# Shaping a nanobody against a KTSC domain

A tyrosine sits on a strand of our target, a KTSC domain-containing protein from Agrilactobacillus composti. It offers a binder an aromatic ring, a hydroxyl and a backbone for hydrogen bonding, with a loop and a helical surface nearby.

Target: MIQLIELKLLSQSGNIVTYEFIVESEQRGQVQYNFESGQYRVEQQTITKYPTSYLVHLIAKLAEFSNLNQFPNSYTIAWY

Starting nanobody: QVQLQESGGGLVQAGGSLRLSCAASGRTHIIFRVGWFRQAPGKEREFVAAVNWREGTTYYADSVKGRFTISRDNAKNTVFLQMNSLKPEDTAVYYCAGSLIDLGYDNEDDYIYWGKGTQVTVSS

This is the structural model for those sequences.
């Protein structure tokens, strides 16, 4: 089965981007990602209800955006 | 974004020592944890040891505690695994792996970057 996280860019200020994420079209949360340090802060209650692969893919994708220096307004992360 | 390369494997007699190195390159500042895993023929890959990149907290599998020491040289972006008192059952391919998240230290699914592995063979 394909797993999904949908992203919407909420803000970018200084070295921090903030995305809203929706896991499996069901659970919403926010993530702040510091693209200088690679540190992140995520709403624990929403994503910790899912397997750890969801957090892994979320943070890996934000790191990829940072590496490309391109933070899209929306994006869908998909894997199986 | 991050590449990991192991070195230091080889053939050693039981009771001997080896030191493995894992050189990280690329955007290494985003790494949260580096771990060592190993896979013997016909067995599942298993956790060996891990170290948190910035603050240096270490973790060990019970089977290697007291014999193996993991450490990090921040200036060289390199993680070391000092393996002492080696036994034939330590024979395996040893993999270096990197994680971006702070969840589990011993679950290989939490590690996203992987080296190609280095062979360690311990003869009796």
């Amino acid at each position: 089965m394909i797993q999904l996280i949908e992203l919407k860019l909420l803000s970018q200020s200084g070295n921090i981007v903030t995305y809203e994420f929706i896991v499996e079209s069901e659970q919403r949360g926010q993530v702040q990602y510091n693209f200088e340090s690679g540190q992140y802060r995520v709403e624990q209650q929403t994503i910790t209800k899912y397997p750890t692969s969801y957090l892994v893919h979320l943070i890996a994708k934000l790191a990829e955006f940072s590496n490309l220096n391109q933070f899209p307004n929306s994006y869908t992360i998909a894997w199986y | 974004q991050v590449q990991l390369q192991e070195s230091g494997g080889g053939l050693v007699q039981a009771g001997g020592s080896l030191r493995l190195s894992c050189a990280a390159s690329g955007r290494t500042h985003i790494i949260f944890r580096v771990g060592w895993f190993r896979q013997a023929p016909g067995k599942e890959r298993e956790f060996v040891a891990a170290v948190n990149w910035r603050e240096g907290t270490t973790y060990y599998a019970d089977s290697v505690k007291g014999r193996f020491t993991i450490s990090r040289d921040n200036a060289k972006n390199t993680v070391f695994l000092q393996m002492n008192s080696l036994k034939p059952e330590d024979t395996a391919v040893y993999y270096c792996a990197g994680s971006l998240i702070d969840l589990g230290y011993d679950n290989e699914d939490d590690y996203i970057y992987w080296g190609k592995g280095t062979q360690v063979t311990v003869s009796s």

Every structure and binding outcome here comes from computation, not experiment. Numbering is sequential along each chain, with no antibody scheme.

At the start, the binder's CDR1 reaches the target's E36–G38 loop and helix residues A63, S66 and N67. In CDR3, I101 nestles against target Y40 (that tyrosine), L55, V56 and I59. Each round mutates the baseline, the best binder so far.

## Round 1: R54Y/L100R/L103F/I112P

Does R54Y in CDR2, with L100R/L103F/I112P in CDR3, make a better binder?

Prediction: No, a far worse one.

The variant has no reliable pose. Originally R54 grazes target S37, while L100, L103 and I112 rest on target I59, T52/L55 and A60, respectively. Adding charge, bulk and a rigid proline along this largely nonpolar surface may be too much, but no single mutation can be blamed.

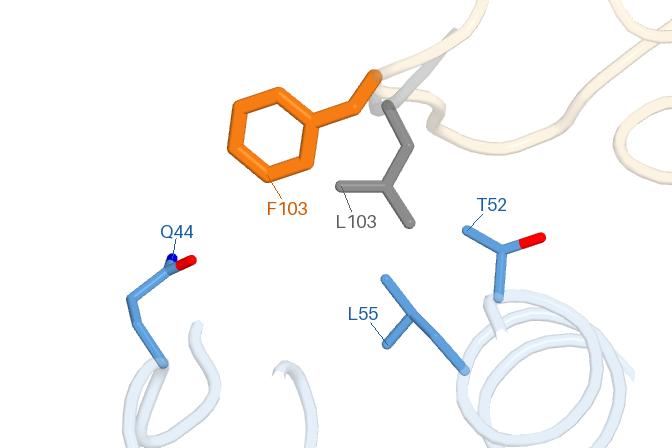
L103F, laid onto the earlier pose near target Q44, T52 and L55, with the old side chain gray, the new one orange and target residues blue. Throughout, dashed lines are the polar contacts of just the one model drawn; the description keeps to bonds found in a majority of the models.

## Round 2: D110Y

What should we expect from D110Y in CDR3?

Prediction: Stronger binding, probably.

The aspartate's hydrogen bond to target T52 gives way to tyrosine packing on the same residue. Binder D102 gains a hydrogen bond to target Y40, while L103 leaves target T52 and L55. An uncharged side chain may suit this spot better. D110Y enters the baseline.

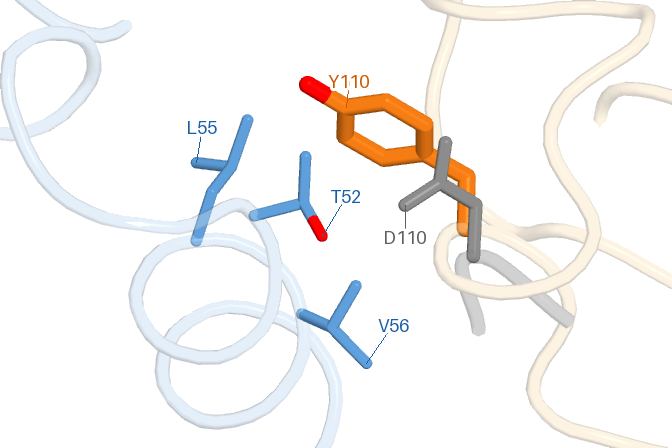
D110Y beside target T52, L55 and V56.

## Round 3: F32Q/Y110T

Would F32Q in CDR1, with Y110T in CDR3, be preferred over the baseline?

Prediction: Yes, it binds better.

F32 has no steady contact, whereas glutamine's amide can reach and hydrogen-bond to the backbone of target S37 and G38. The smaller T110 packs on target V56 instead of T52. Binder R27 gains a bond to target N67, though L100 and I112 lose some helix packing. Both mutations stay, sharing the credit.

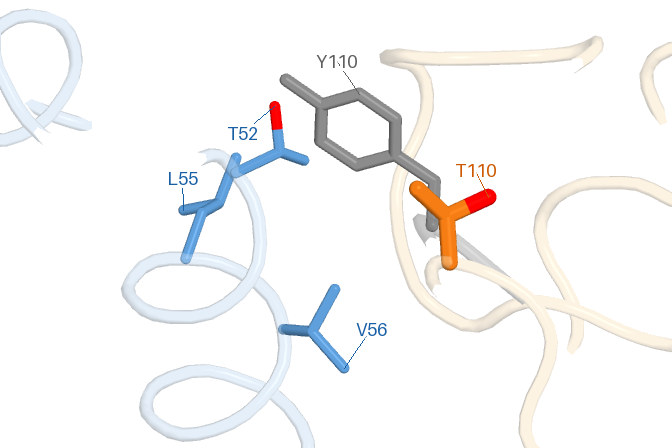
Y110T beside target T52, L55 and V56.

## Round 4: D109S

Does D109S in CDR3 improve the binder?

Prediction: No, it is about the same.

Aspartate and serine both merely brush target V56, so the charge probably matters little here. D109 stays.

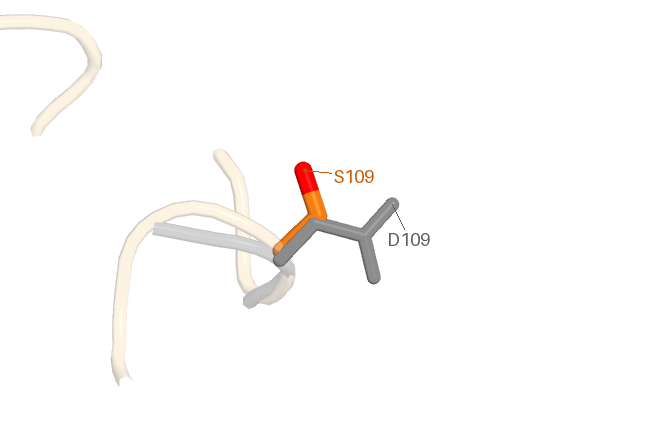
D109S, with no target residue close enough to draw.

## Round 5: I30S/L100G/I101K/L103E

What happens with I30S in CDR1 and L100G/I101K/L103E in CDR3?

Prediction: Much weaker binding, likely.

No dependable pose emerges. In the baseline, I30 rests on target G38, L100 on A60, L103 on L55, and I101 on the patch around Y40. Stripping these hydrophobic side chains together, with a lysine aimed at that patch, plausibly removes the core of the interface.

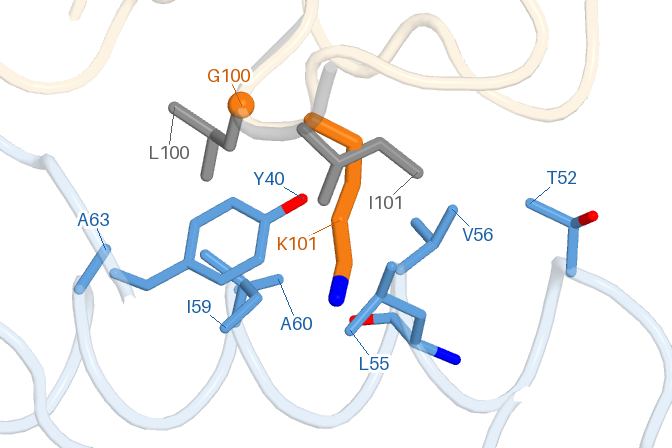
I101K and L100G, laid onto the earlier pose near target Y40, L55, V56, I59 and A60.

## Round 6: T57S/D102P

Would T57S in CDR2, with D102P in CDR3, beat the baseline?

Prediction: No, the baseline binds better.

Binder position 57 makes no steady contact either way. D102 hydrogen-bonds to target Y40, including through its backbone, while proline only packs there. Proline lacks a backbone NH, which may explain the loss, although binder R54 and L103 also shed contacts.

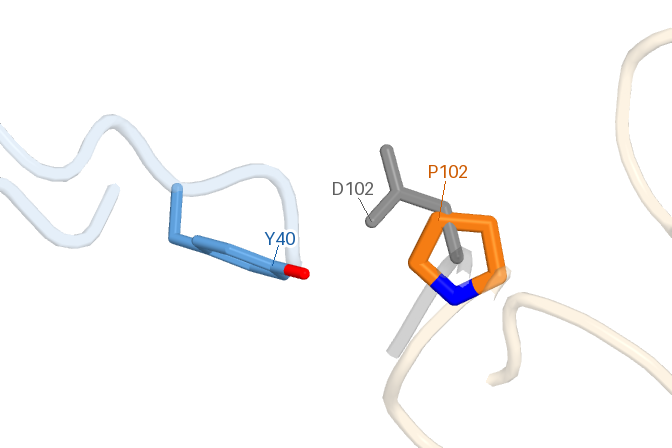
D102P beside target Y40.

## Round 7: H29S/E55T/L103E/G104D

Do H29S in CDR1, E55T in CDR2 and L103E/G104D in CDR3 make a better binder?

Prediction: Yes, they do.

Glycine 104 has no steady contact, but aspartate packs on target T52 and hydrogen-bonds to it, a natural pairing of carboxylate and hydroxyl. E103 keeps leucine's packing on target L55. S29 only skims the target loop where histidine packed on E36, and binder position 55 stays out of contact. Binder R27 trades target N67 for the backbone of F35.

D104 is a tempting explanation, but it is not isolated. All four mutations carry forward.

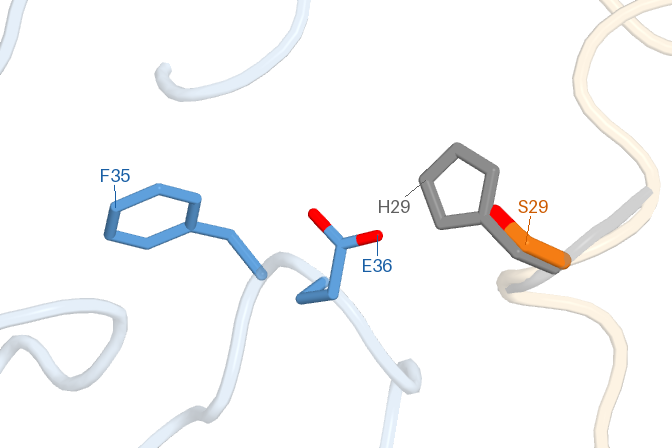
H29S beside target F35 and E36.

## Round 8: L100I/E103Q

What should we expect from L100I/E103Q in CDR3?

Prediction: Much weaker binding, likely.

Isoleucine packs on target I59 as well as A60, while Q103 loses most of its hold on target L55. Over in CDR1, I30 leaves target G38 and Q32 loses its bond to target S37. These conservative swaps may shift how the whole binder sits.

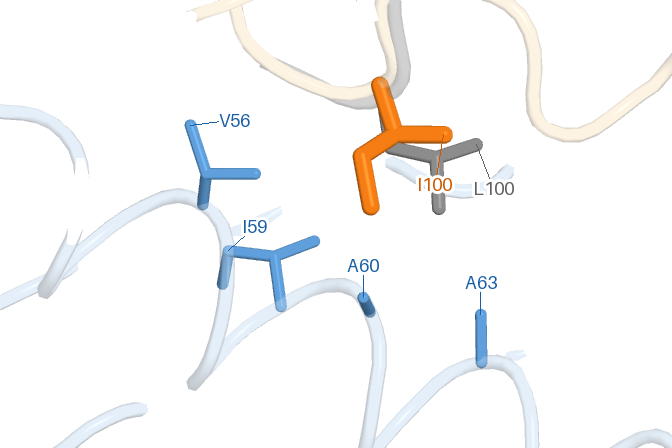
L100I beside target V56, I59, A60 and A63.

## Round 9: S29N/D102P/D104G/D109E

Would S29N in CDR1, with D102P/D104G/D109E in CDR3, be preferred?

Prediction: No, the baseline binds better.

N29 gains a hydrogen bond to the backbone of target E36, and E109 still only grazes target V56. But P102 gives up the backbone bond to target Y40, and G104 abandons target T52. Those losses seem to outweigh the gains, which include a bond from binder E103 to target Y40.

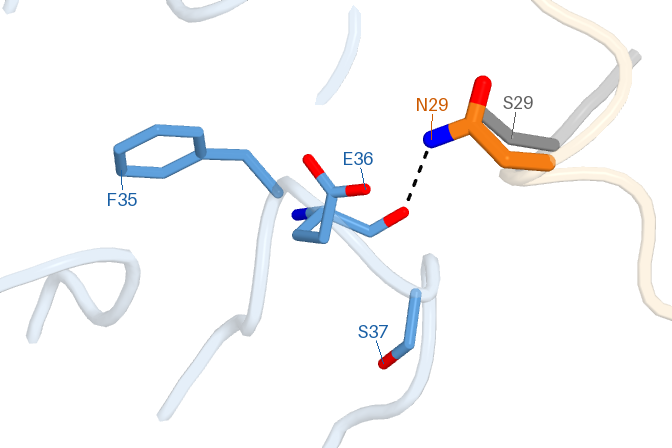
S29N beside target F35, E36 and S37.

## Round 10: L100M/D104S

Does L100M/D104S in CDR3 make a better binder?

Prediction: No, a far worse one.

Methionine still rests on target A60, and serine keeps the hydrogen bond to target T52 but not the packing. As in round 8, binder I30 and Q32 lose loop contacts, hinting that CDR3 influences how CDR1 sits.

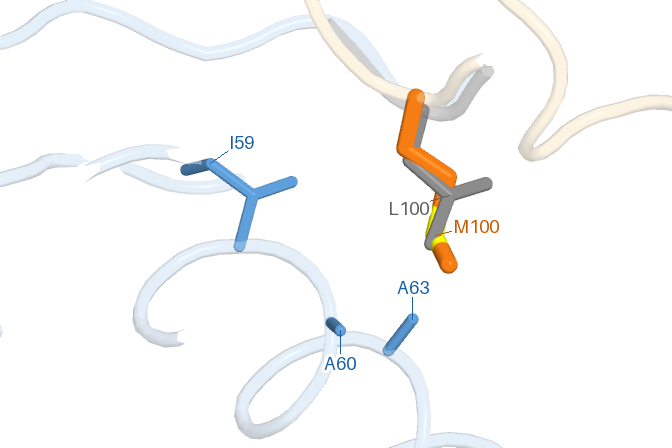
L100M beside target I59, A60 and A63.

## Round 11: T110S

What should we expect from T110S in CDR3?

Prediction: Roughly unchanged binding.

Without threonine's methyl group, packing on target T52 and V56 fades to a light touch. That packing therefore seems dispensable. T110 remains.

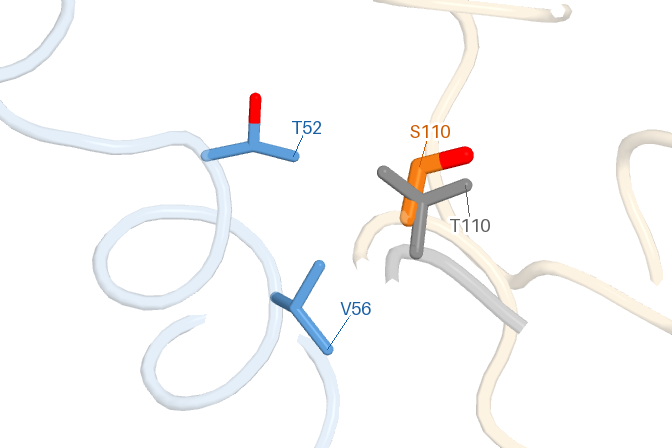
T110S beside target T52 and V56.

## Round 12: Q32L/D102F

Would Q32L in CDR1, with D102F in CDR3, be preferred over the baseline?

Prediction: No, neither binds better.

L32 exchanges hydrogen bonds to the target loop's backbone for packing on target G38 and Y40. F102 keeps its backbone bond to target Y40 and adds ring packing. Nonpolar gains may offset polar losses, and the baseline stands.

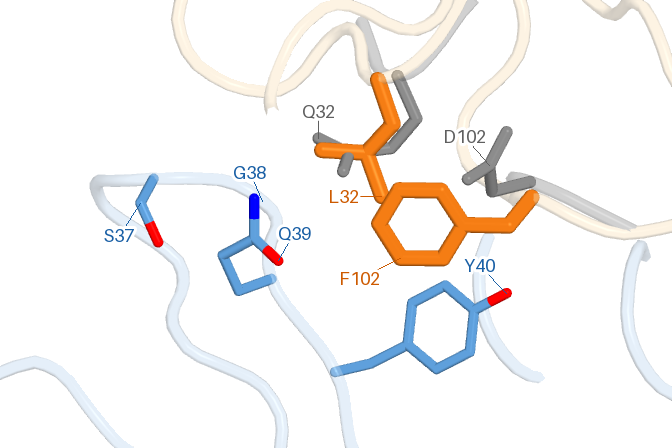
Q32L and D102F beside target S37, G38, Q39 and Y40.

## Round 13: R54T/D104Y

Do R54T in CDR2 and D104Y in CDR3 improve the binder?

Prediction: No, they make it worse.

The short threonine scarcely reaches target Q39, where arginine packs. Y104 packs on target T52 without aspartate's hydrogen bond. Binder I101 and E103 also lose target V56 and L55, respectively, so the ring may be nudging CDR3 off the helix.

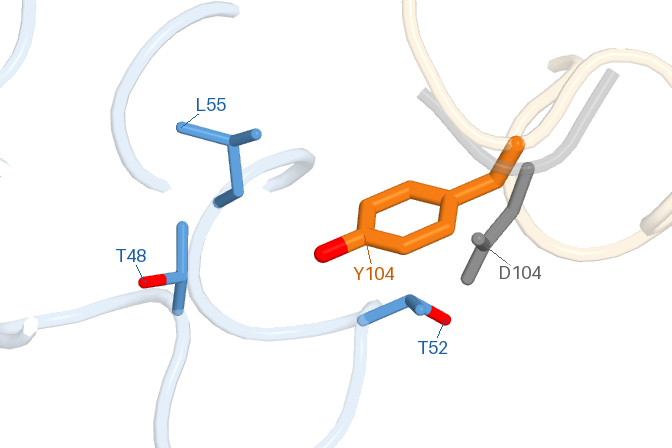
D104Y beside target T48, T52 and L55.

## Round 14: S29N/L100F

What happens with S29N in CDR1 and L100F in CDR3?

Prediction: Much weaker binding, likely.

N29 again bonds to the backbone of target E36. F100 spreads from target A60 onto I59 and A63, while binder R27 loses its bond to the A63 backbone. The ring may crowd the arginine, so broader contact need not mean a better fit.

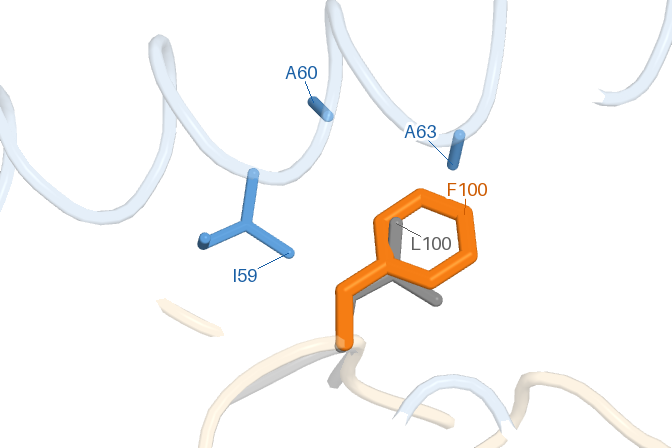
L100F beside target I59, A60 and A63.

## Round 15: D102V/I112V

Would D102V/I112V in CDR3 be preferred over the baseline?

Prediction: Yes, it binds better.

Valine 102 preserves the backbone bond to target Y40, and binder position 112 remains peripheral, brushing target V56. Binder E103 gains a hydrogen bond to target Y40, and R27 packs on target S66. Removing a neighboring negative charge may help E103 settle, though neither mutation is tested alone. Both join the baseline.

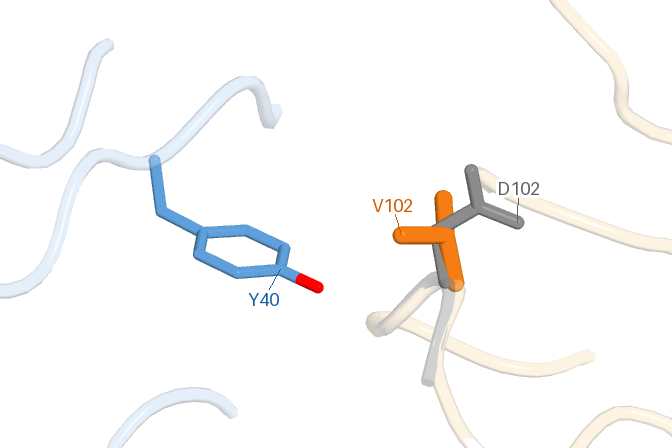
D102V beside target Y40.

## Round 16: R54Y/D104L

Do R54Y in CDR2 and D104L in CDR3 make a better binder?

Prediction: No, a far worse one.

Y54 swaps packing on target Q39 for a hydrogen bond to the S37 backbone. Leucine packs on target T52 but cannot bond to it as aspartate does. That loss may contribute, but the contacts do not explain so large a drop.

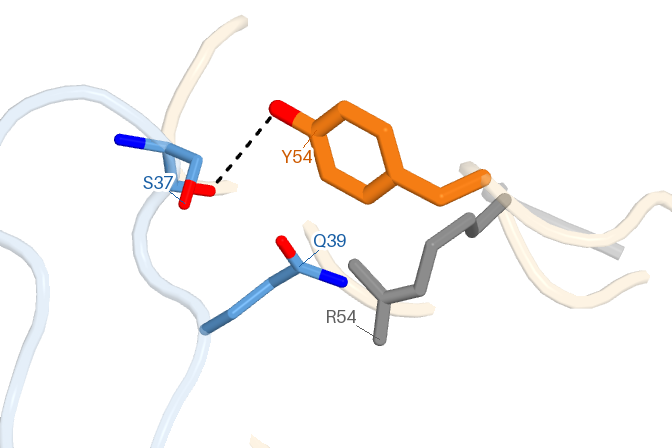
R54Y beside target S37 and Q39.

## Round 17: V102W/D104S

What should we expect from V102W/D104S in CDR3?

Prediction: Weaker binding, likely.

Tryptophan keeps the backbone bond to target Y40 and adds packing. S104, however, now hardly reaches target T52, which aspartate both packs against and bonds to. The added ring apparently fails to compensate, or carries a cost itself.

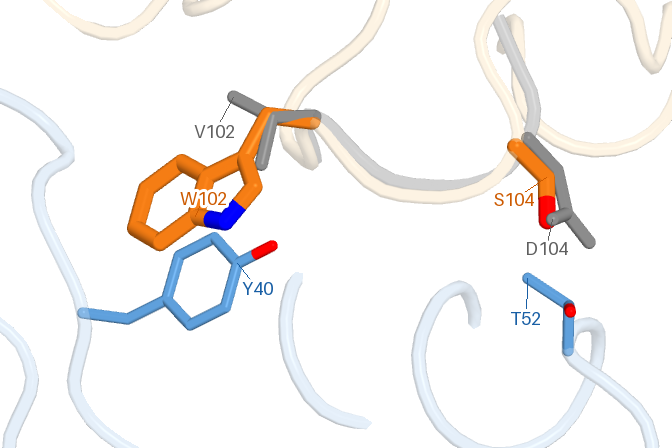
V102W and D104S beside target Y40 and T52.

## Round 18: I30D/Q32S

Would I30D/Q32S in CDR1 beat the baseline?

Prediction: No, the baseline binds far better.

D30 makes only glancing contacts in place of isoleucine's packing on target G38. S32 seems too short for glutamine's bonds to the backbone of target S37 and G38. Binder R27 and S29 also lose bonds to the backbone of target A63 and E36, respectively, suggesting that CDR1 loosens as a whole.

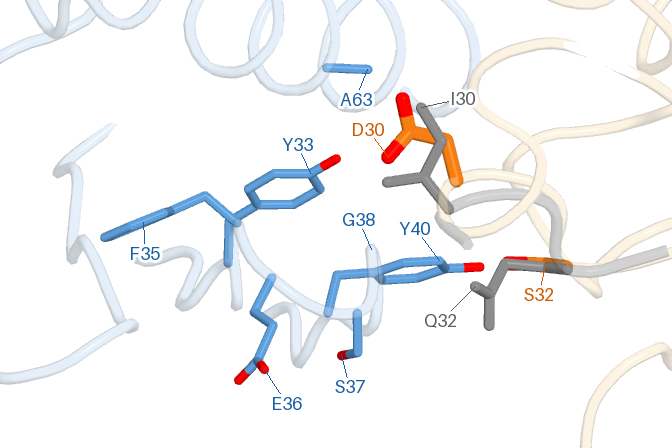
I30D and Q32S beside target Y33, F35, E36, S37, G38, Y40 and A63.

## What this target wants

The best design comes from round 15 and carries H29S/F32Q/E55T/D102V/L103E/G104D/D110T/I112V. It has a confidently modelled interface and is predicted to bind far better than the start.

Final nanobody: QVQLQESGGGLVQAGGSLRLSCAASGRTSIIQRVGWFRQAPGKEREFVAAVNWRTGTTYYADSVKGRFTISRDNAKNTVFLQMNSLKPEDTAVYYCAGSLIVEDYDNEDTYVYWGKGTQVTVSS

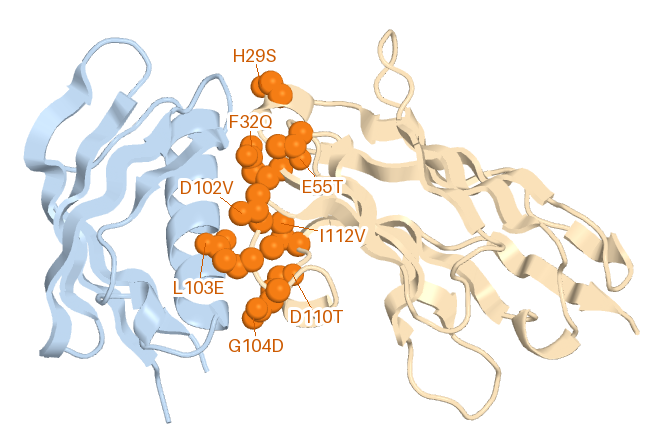
The final complex, with the target pale blue, the binder pale orange and side chains that differ from the start as orange spheres.

In CDR3, the predictions favor a hydrophobic center, with I101 against target Y40, L55, V56 and I59, and L100 on target A60. Position 102 should keep its backbone bond to target Y40, as valine does. Beside it, E103 bonds to target Y40 and packs on L55, while D104 both bonds to and packs on target T52. Position 110 does better with tyrosine than aspartate, and threonine and serine perform alike there. Position 109 tolerates serine.

In CDR1, they favor nonpolar I30 on target G38 and polar partners for the target's backbone: R27 for F35 and A63 (as well as bonding to S66), S29 for E36, and Q32 for S37 and G38. In CDR2, the long R54 rests on target Q39.

The predictions disfavor proline at binder position 102, polar replacements for I30, and substitutions of R54, L100 or D104. Every variant replacing L100 fares far worse, even with isoleucine or methionine. All these warnings come from combined mutations, so they mark positions to treat carefully without establishing individual effects.